A lone phenylalanine stands among the helical residues of this site, which lies on a GIY-YIG nuclease family protein from Streptomycetaceae and also takes in some strand and loop. The binder was a 75-residue minibinder. Every structure and outcome here came from computer prediction, and none was checked by experiment.

Target sequence: MIKPWREPSLRTEREAAEQAEREAATQRRKAEQDAQIKAQEARAVAAERKAAVRAARVGDARQKDVFYVVTGTDRVTGKPGVKFGITNGDGEIRLSRHARDGYNTRHRLFTGLPEGVAREAEKGMLARLKEAGHRPLHGREYYPQTAFGLILDSLDGDLTPAAASVDREVKALTG

Starting binder sequence: QSFAEAERFLERMVGLSDSNKQIRKAERSADLVRRLDDAAKQSGRPLSPEGQALRQELVDDIGPRLNAAEILAAQ

Predicted starting complex, target first:
């Protein structure tokens, strides 16, 4: 039993062409979406890197305070003195002025301190000196050298870190 | 012995204790300097820049500690 043959429909060929066009349009849309997602991700990564660079610059700019301890003969009173203080930058201008005022021996120089740390250290030091009954020779930060031990012990504690550093240097030389 | 005399004795002992603390720290600093100097001599090599800075810091602390200890002991 032979069925009548059917002519291929022009409608069937048109439908196949329309389906292929829809599939191509879908692939283009997906490629455009993928490209937009990748562009979004690249912008997010670039923004993160830019924010990290900005944060590092802000942190670096906020890490330039100095706390120092110096001793010498106090020019105002003629007595052995110890002075501590804070300043910005590397502190060389301020320390040079103190040296001209008779405070020419540097004992501690803490540089690169985060913003507020030097001020809190100065505030804490003034409180400790007051509590221990030390009075300034003059001003607020100029003390008799009898206060030297309290000032350094408040900063360093004991000599354990210094001894460890000596041990490392000795080993490097002889070892 | 009165209570006031006992209090003055105790206060003197506290002052002597603080003086001795500064003397001990000065002595330990001096010993650390000797160790650095002995190592440089034994090796025939100079201290590193870091080692020289540490040596100078230890040396510079000695005088003010001994001055403080002397005054504390005299009180």
């Amino acid at each position: 039993m032979i069925k009548p043959w059917r002519e291929p429909s022009l409608r069937t060929e048109r439908e196949a062409a329309e389906q292929a066009e829809r599939e191509a349009a879908t692939q283009r849309r997906k490629a455009e979406q993928d490209a937009q997602i990748k562009a979004q991700e690249a912008r997010a990564v670039a923004a993160e890197r830019k924010a990290a660079v900005r944060a590092a610059r802000v942190g670096d700019a906020r890490q330039k305070d100095v706390f120092y301890v110096v001793t010498g003969t106090d020019r105002v009173t003629g007595k052995p003195g110890v002075k501590f203080g804070i300043t910005n930058g590397d502190g060389e201008i301020r320390l040079s002025r103190h040296a001209r005022d008779g405070y020419n021996t540097r004992h501690r120089l803490f540089t690169g301190l985060p913003e507020g740390v030097a001020r809190e250290a100065e505030k804490g030091m003034l409180a400790r000196l007051k509590e221990a009954g030390h009075r300034p020779l003059h001003g607020r930060e100029y003390y008799p050298q009898t206060a030297f031990g309290l000032i350094l012990d408040s900063l360093d504690g004991d000599l354990t870190p210094a001894a460890a550093s000596v041990d490392r240097e000795v080993k490097a030389l002889t070892g | 012995q009165s209570f006031a005399e006992a209090e003055r004795f105790l206060e003197r002992m506290v002052g002597l204790s603080d003086s001795n603390k500064q003397i001990r720290k000065a002595e330990r600093s001096a010993d650390l300097v000797r160790r650095l100097d002995d190592a440089a001599k034994q090796s025939g090599r100079p201290l590193s820049p870091e080692g020289q800075a540490l040596r100078q810091e230890l040396v510079d602390d000695i005088g003010p500690r001994l001055n403080a200890a002397e005054i504390l002991a005299a009180q």

In the starting model, the binder's first helix laid L32, L36 and A39 along a greasy stretch of the target formed by A163, V166, V170 and L173. The following loop hydrogen-bonded to target E169 and nearby backbone. The second helix crossed target strand residues T105, H107 and R108 and reached that phenylalanine, F148, and its neighbors Q145 and T146. In what follows, mutations are always in the binder, and the residues they touch belong to the target.

Round 1 tried E57S/I71E on the second helix, where E57 formed a salt bridge with R108 and I71 packed against T146. The calculation disfavored the pair, leaving the start as the running best. No reliable binding mode emerged, so the cost could not be assigned to either mutation.

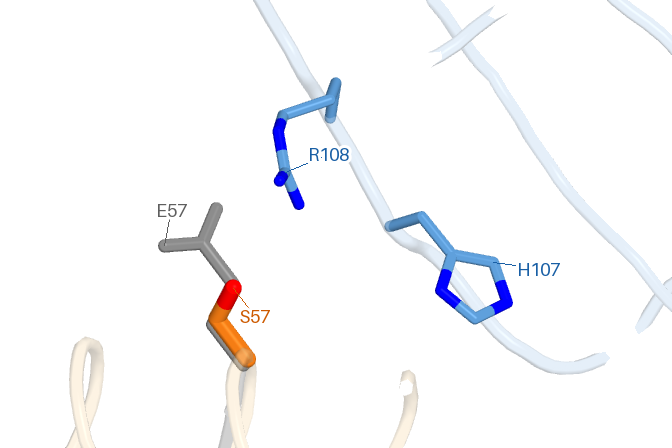
E57S beside target H107 and R108, overlaid on the earlier pose, with the old side chain gray, the new one orange and the target blue. Throughout, dashed lines are the polar contacts of just the one model drawn; the text goes by what most predictions agree on, which may be fewer bonds.

Round 2 combined Q42K, at a first-helix residue that only grazed T174, with I71T at the T146 contact. This too was disfavored, and the model could not place the binder with confidence. Threonine offers less nonpolar surface than isoleucine, but the added lysine may equally have mattered.

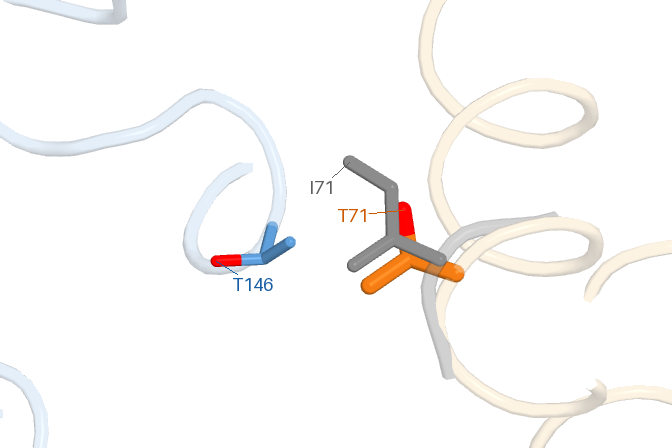
I71T near target T146, overlaid on the earlier pose.

K25L/R35W/I71L followed in round 3. K25 had paired with D153 and hydrogen-bonded to the G157 backbone, R35 had lain against V166 while pairing with D167, and I71 had met T146. The calculation strongly disfavored the set and gave no dependable pose. Neither leucine nor tryptophan can form a salt bridge, so leaving those aspartates without their partners was a plausible cause.

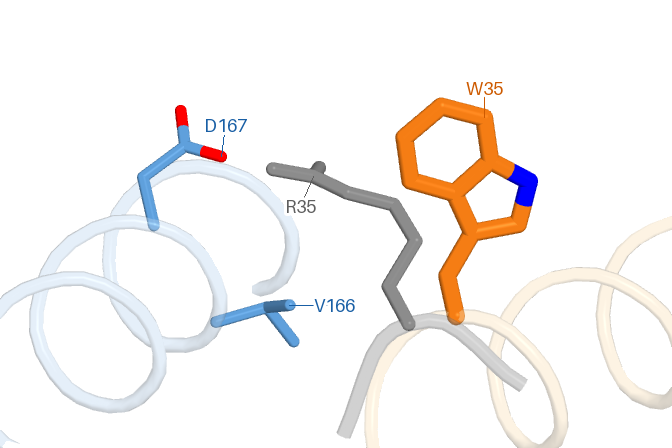
R35W with target V166 and D167, overlaid on the earlier pose.

In round 4, G51N/P64V changed a second-helix glycine that brushed E169 and a proline nestled against T71, H107, Q145 and F148. The variant was disfavored. N51 hydrogen-bonded to S165 and E169, but the binder shifted: V64 now lay on H107, R108 and L152, L54 left S165 and V166, and R65 approached the like charge of R108. A side chain at position 51 may have nudged the helix out of register.

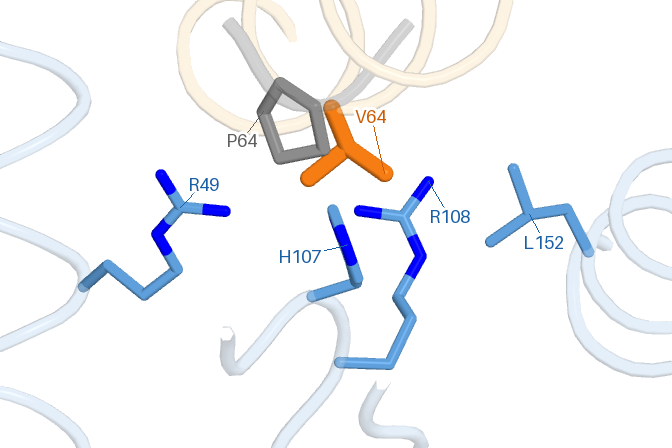
P64V with target R49, H107, R108 and L152, the old binder overlaid on the new pose.

Round 5 made D18G/E27Q/V59I, at positions with no persistent contact with the target. The result was heavily disfavored, with no trustworthy placement of the binder. Contacts did not explain this, although glycine can destabilize a helix and might have loosened the binder's own fold.

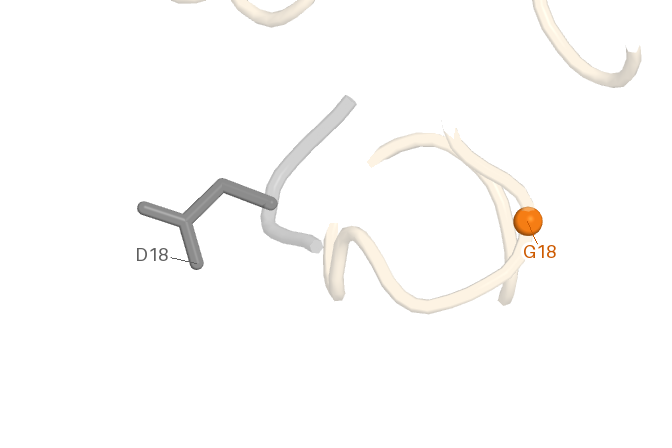
D18G overlaid on the earlier pose, with no target residue near enough to draw.

R45S/I71A made up round 6. Loop residue R45 had rested on L173 and hydrogen-bonded to the backbone of A172 and L173, while I71 covered T146. The calculation came down strongly against the pair, and the pose was uncertain. Shortening both side chains may have removed support at opposite ends of the interface.

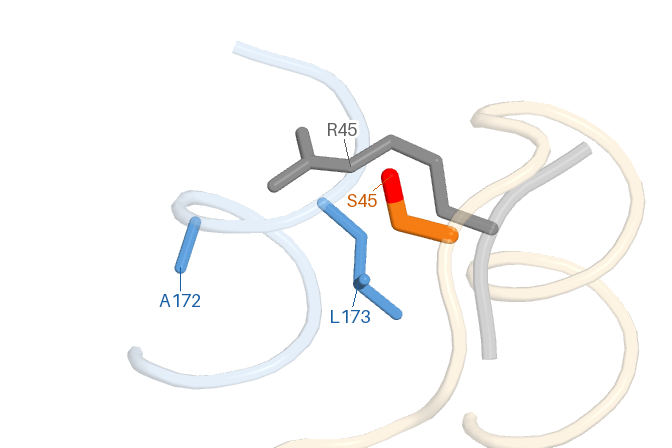
R45S beside target A172 and L173, overlaid on the earlier pose.

Round 7 introduced K21R/D60N/N67S. K21 had formed a salt bridge with D153, D60 had leaned on T105, and N67 had hydrogen-bonded to Q145. Favored by the calculation, this became the running best. N60 stayed on T105 and added a hydrogen bond to the R106 backbone, S67 kept the Q145 bond, and L72 reached T146, while R21 made no lasting contact. Asparagine can donate a side-chain hydrogen bond where aspartate cannot, which may have suited the strand, though the mutations were not separated.

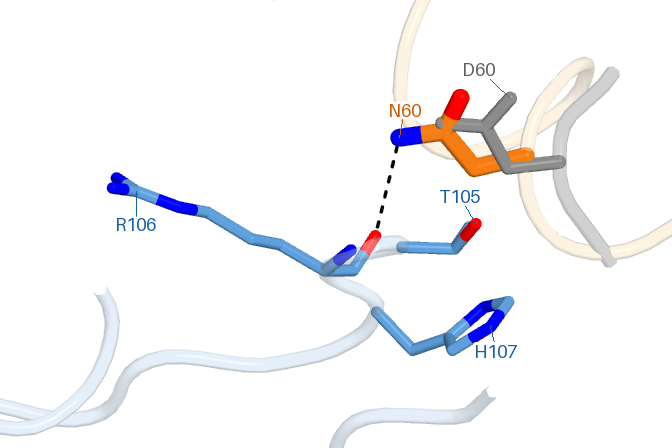
D60N with target T105, R106 and H107.

On that new background, round 8 tested S48F/A68G/I71V. Loop residue S48 had held E169 through both backbone and side chain, A68 touched Q145, and I71 still sat on T146. The combination was sharply disfavored and yielded no credible pose. Phenylalanine removed the hydroxyl that served E169, and glycine may have weakened the second helix; either could have contributed.

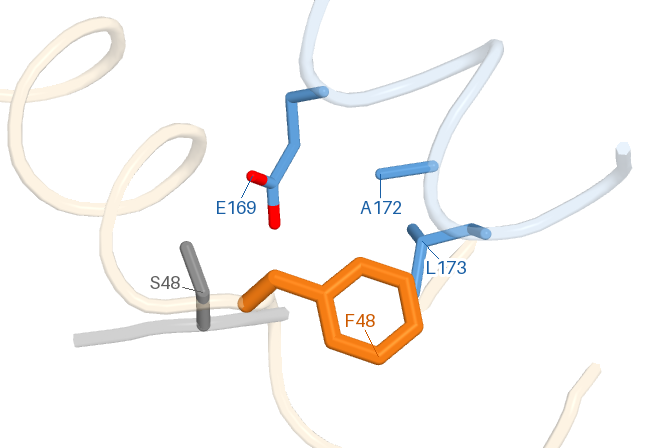
S48F with target E169, A172 and L173, overlaid on the earlier pose.

Round 9 paired L32M, at a leucine packed on A162, A163 and V166, with G51I next to E169. The calculation disfavored them. M32 kept the leucine's partners and I51 pressed on S165 and E169, but the binder slid, losing the packing of R35 on V166 and L54 on S165. As in round 4, a shift accompanied a larger residue at 51, suggesting that there was little room there.

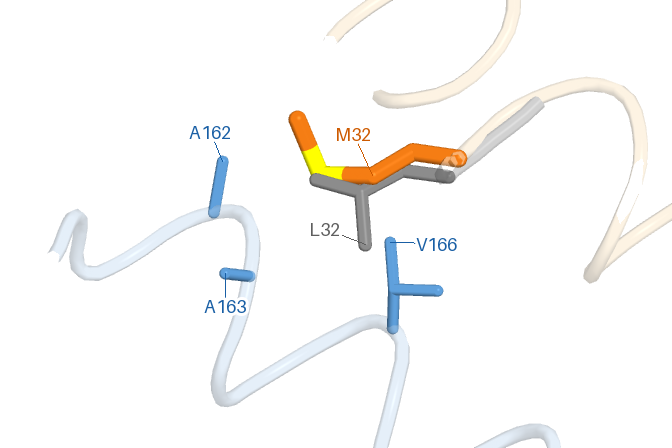
L32M with target A162, A163 and V166, the old binder overlaid on the new pose.

Round 10 brought S29E/E57S. On the first helix S29 had scarcely reached L159, while E57 still paired with R108. This pair was favored and carried forward as the running best. E29 packed on L159, presumably through its methylene groups; S57 hydrogen-bonded to R108 and the H107 backbone; and D61 settled against F148. A short hydroxyl could apparently stand in for the salt bridge. Since E57S had also been part of round 1, its value seemed to depend on the accompanying changes.

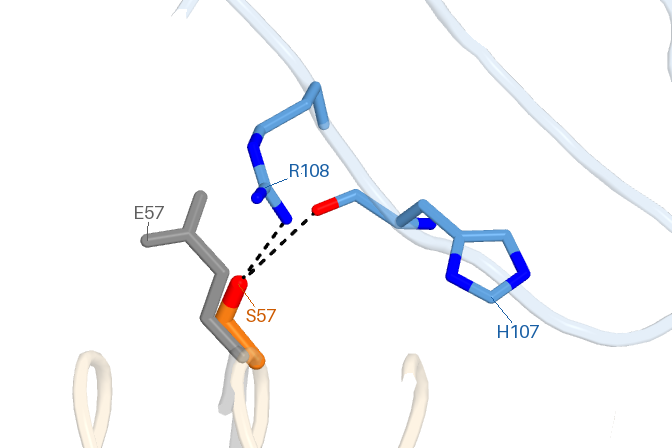
E57S with target H107 and R108.

In round 11 the mutations were L32T/A39L/R65K. L32 had packed on A163 and V166, A39 on V170 and L173, and R65 on F148 and L152. They were disfavored by a wide margin, and no clear binding mode survived. Threonine may have underfilled the greasy stretch, or leucine may have crowded a spot that fitted alanine, and an effect of the lysine could not be excluded.

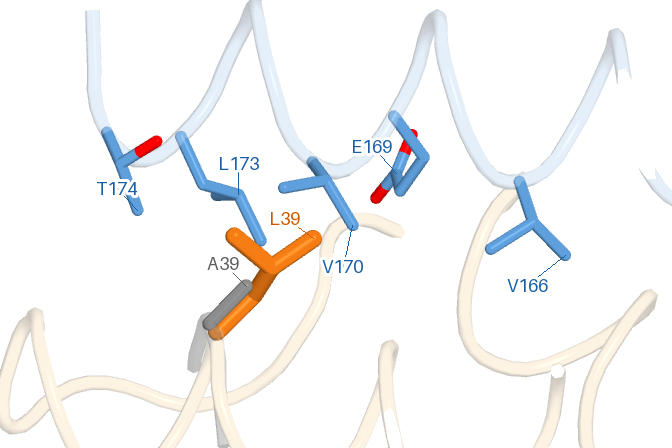
A39L with target V166, E169, V170, L173 and T174, overlaid on the earlier pose.

Round 12 tried L32E/A40I, replacing that same leucine and a first-helix alanine at the fringe of L173. The calculation strongly disfavored the variant, which adopted a different pose. E32 retained V166 but lost A163, and I40 still only skimmed L173. Placing a carboxylate against nonpolar surface was the likelier problem, since burying a charge costs it the surrounding water.

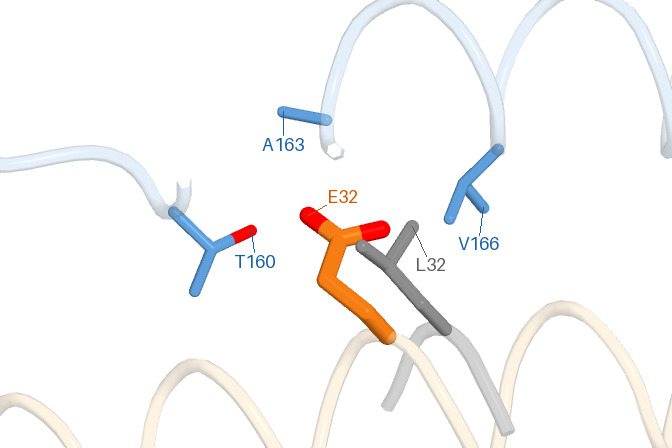
L32E with target T160, A163 and V166, the old binder overlaid on the new pose.

P64V/I71E came in round 13, when P64 lay against T71, H107 and F148 and I71 against T146. The calculation favored the pair, making it the running best. V64 kept the proline's partners, and E71 stayed on T146 while gaining a hydrogen bond to Q145. Valine restores the backbone NH that proline lacks, which may have steadied the helix. Both mutations had appeared in disfavored variants, so those earlier outcomes probably reflected their companions or background.

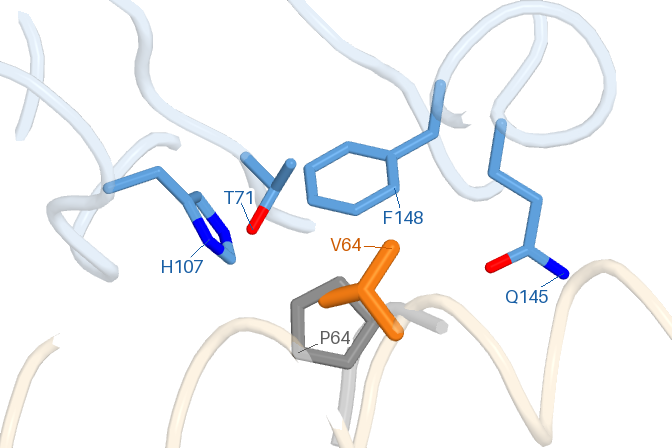
P64V with target T71, H107, Q145 and F148.

Round 14 examined R24A/R45K. R24 had no regular partner on the target, whereas R45 held L173 and the nearby backbone. The calculation was indifferent, and the running best stood. A24 stayed clear of the target, and K45 kept the packing on L173 without the backbone hydrogen bonds. Taken with round 6, this suggested that a long side chain mattered more here than those bonds.

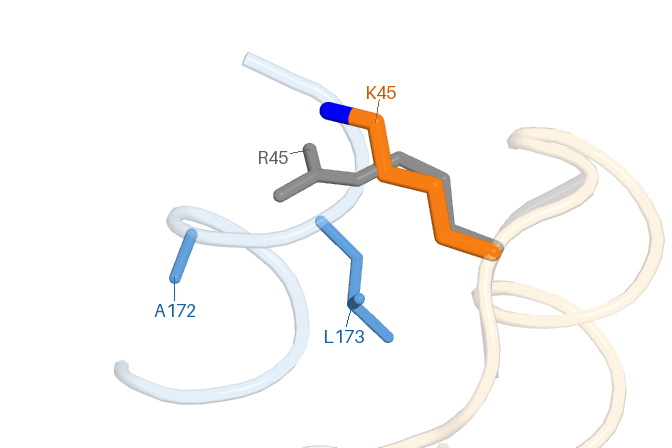
R45K with target A172 and L173.

Round 15 made L54A/A68V on the second helix, where L54 packed on S165 and V166 and A68 on Q145. Neither favored nor disfavored, the pair was not kept. A54 merely brushed S165 and V68 stayed on Q145, while R65 lost its salt bridge to D153 and D61 left L152. Both positions appeared tolerant, unless a gain at one masked a loss at the other.

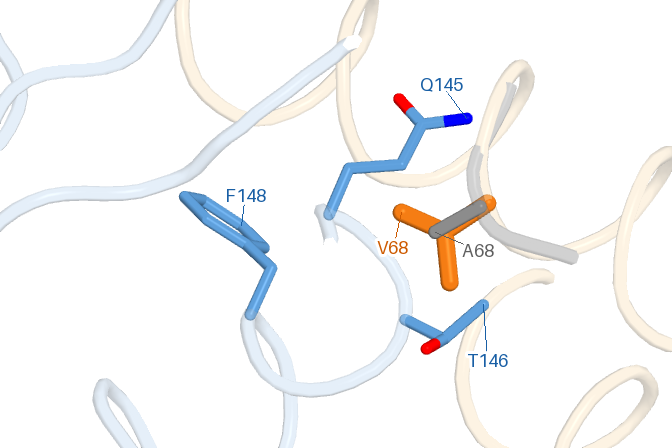
A68V with target Q145, T146 and F148.

The best design overall was the one from round 13, carrying K21R/S29E/E57S/D60N/P64V/N67S/I71E. The calculation favored it greatly over the start, and its predicted interface was confident.

Final binder sequence: QSFAEAERFLERMVGLSDSNRQIRKAEREADLVRRLDDAAKQSGRPLSPEGQALRQSLVNDIGVRLSAAEELAAQ

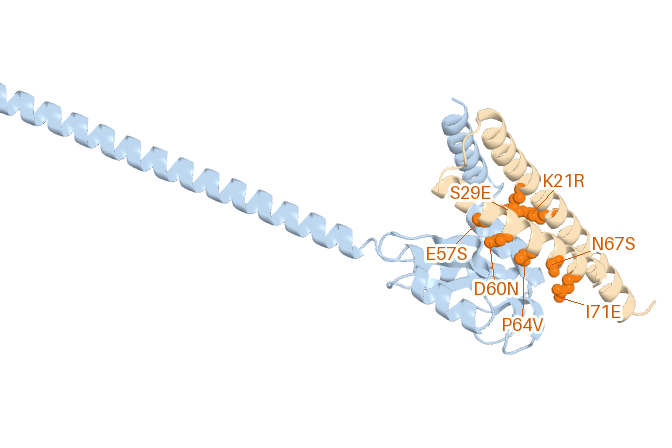
The final complex, with the target pale blue, the binder pale orange and side chains that differ from the start as orange spheres.

The predictions favored a binder that covered the target's A162, A163, V166 and V170 with nonpolar side chains: leucines at binder positions 32 and 36 and a small alanine at 39. Basic K25 and R35 met the target's acidic D153, D158 and D167. In the binder's loop, S48 supplied hydrogen bonds to E169, and arginine or lysine at 45 covered L173. Along the target's strand, the favored designs used neutral hydrogen-bonding residues, S57 and N60, with D61 pairing with R108. Around target F148 they placed a compact V64 and the long R65, and they met Q145 with polar S67 and E71.

The predictions argued against a charge at binder position 32, bulk at 39, 48 or 51, hydrophobic replacements for K25 and R35, a short residue at 45, and new glycines in the helices. Each of these cautions came from mutations made in combination, so none was established for a single position.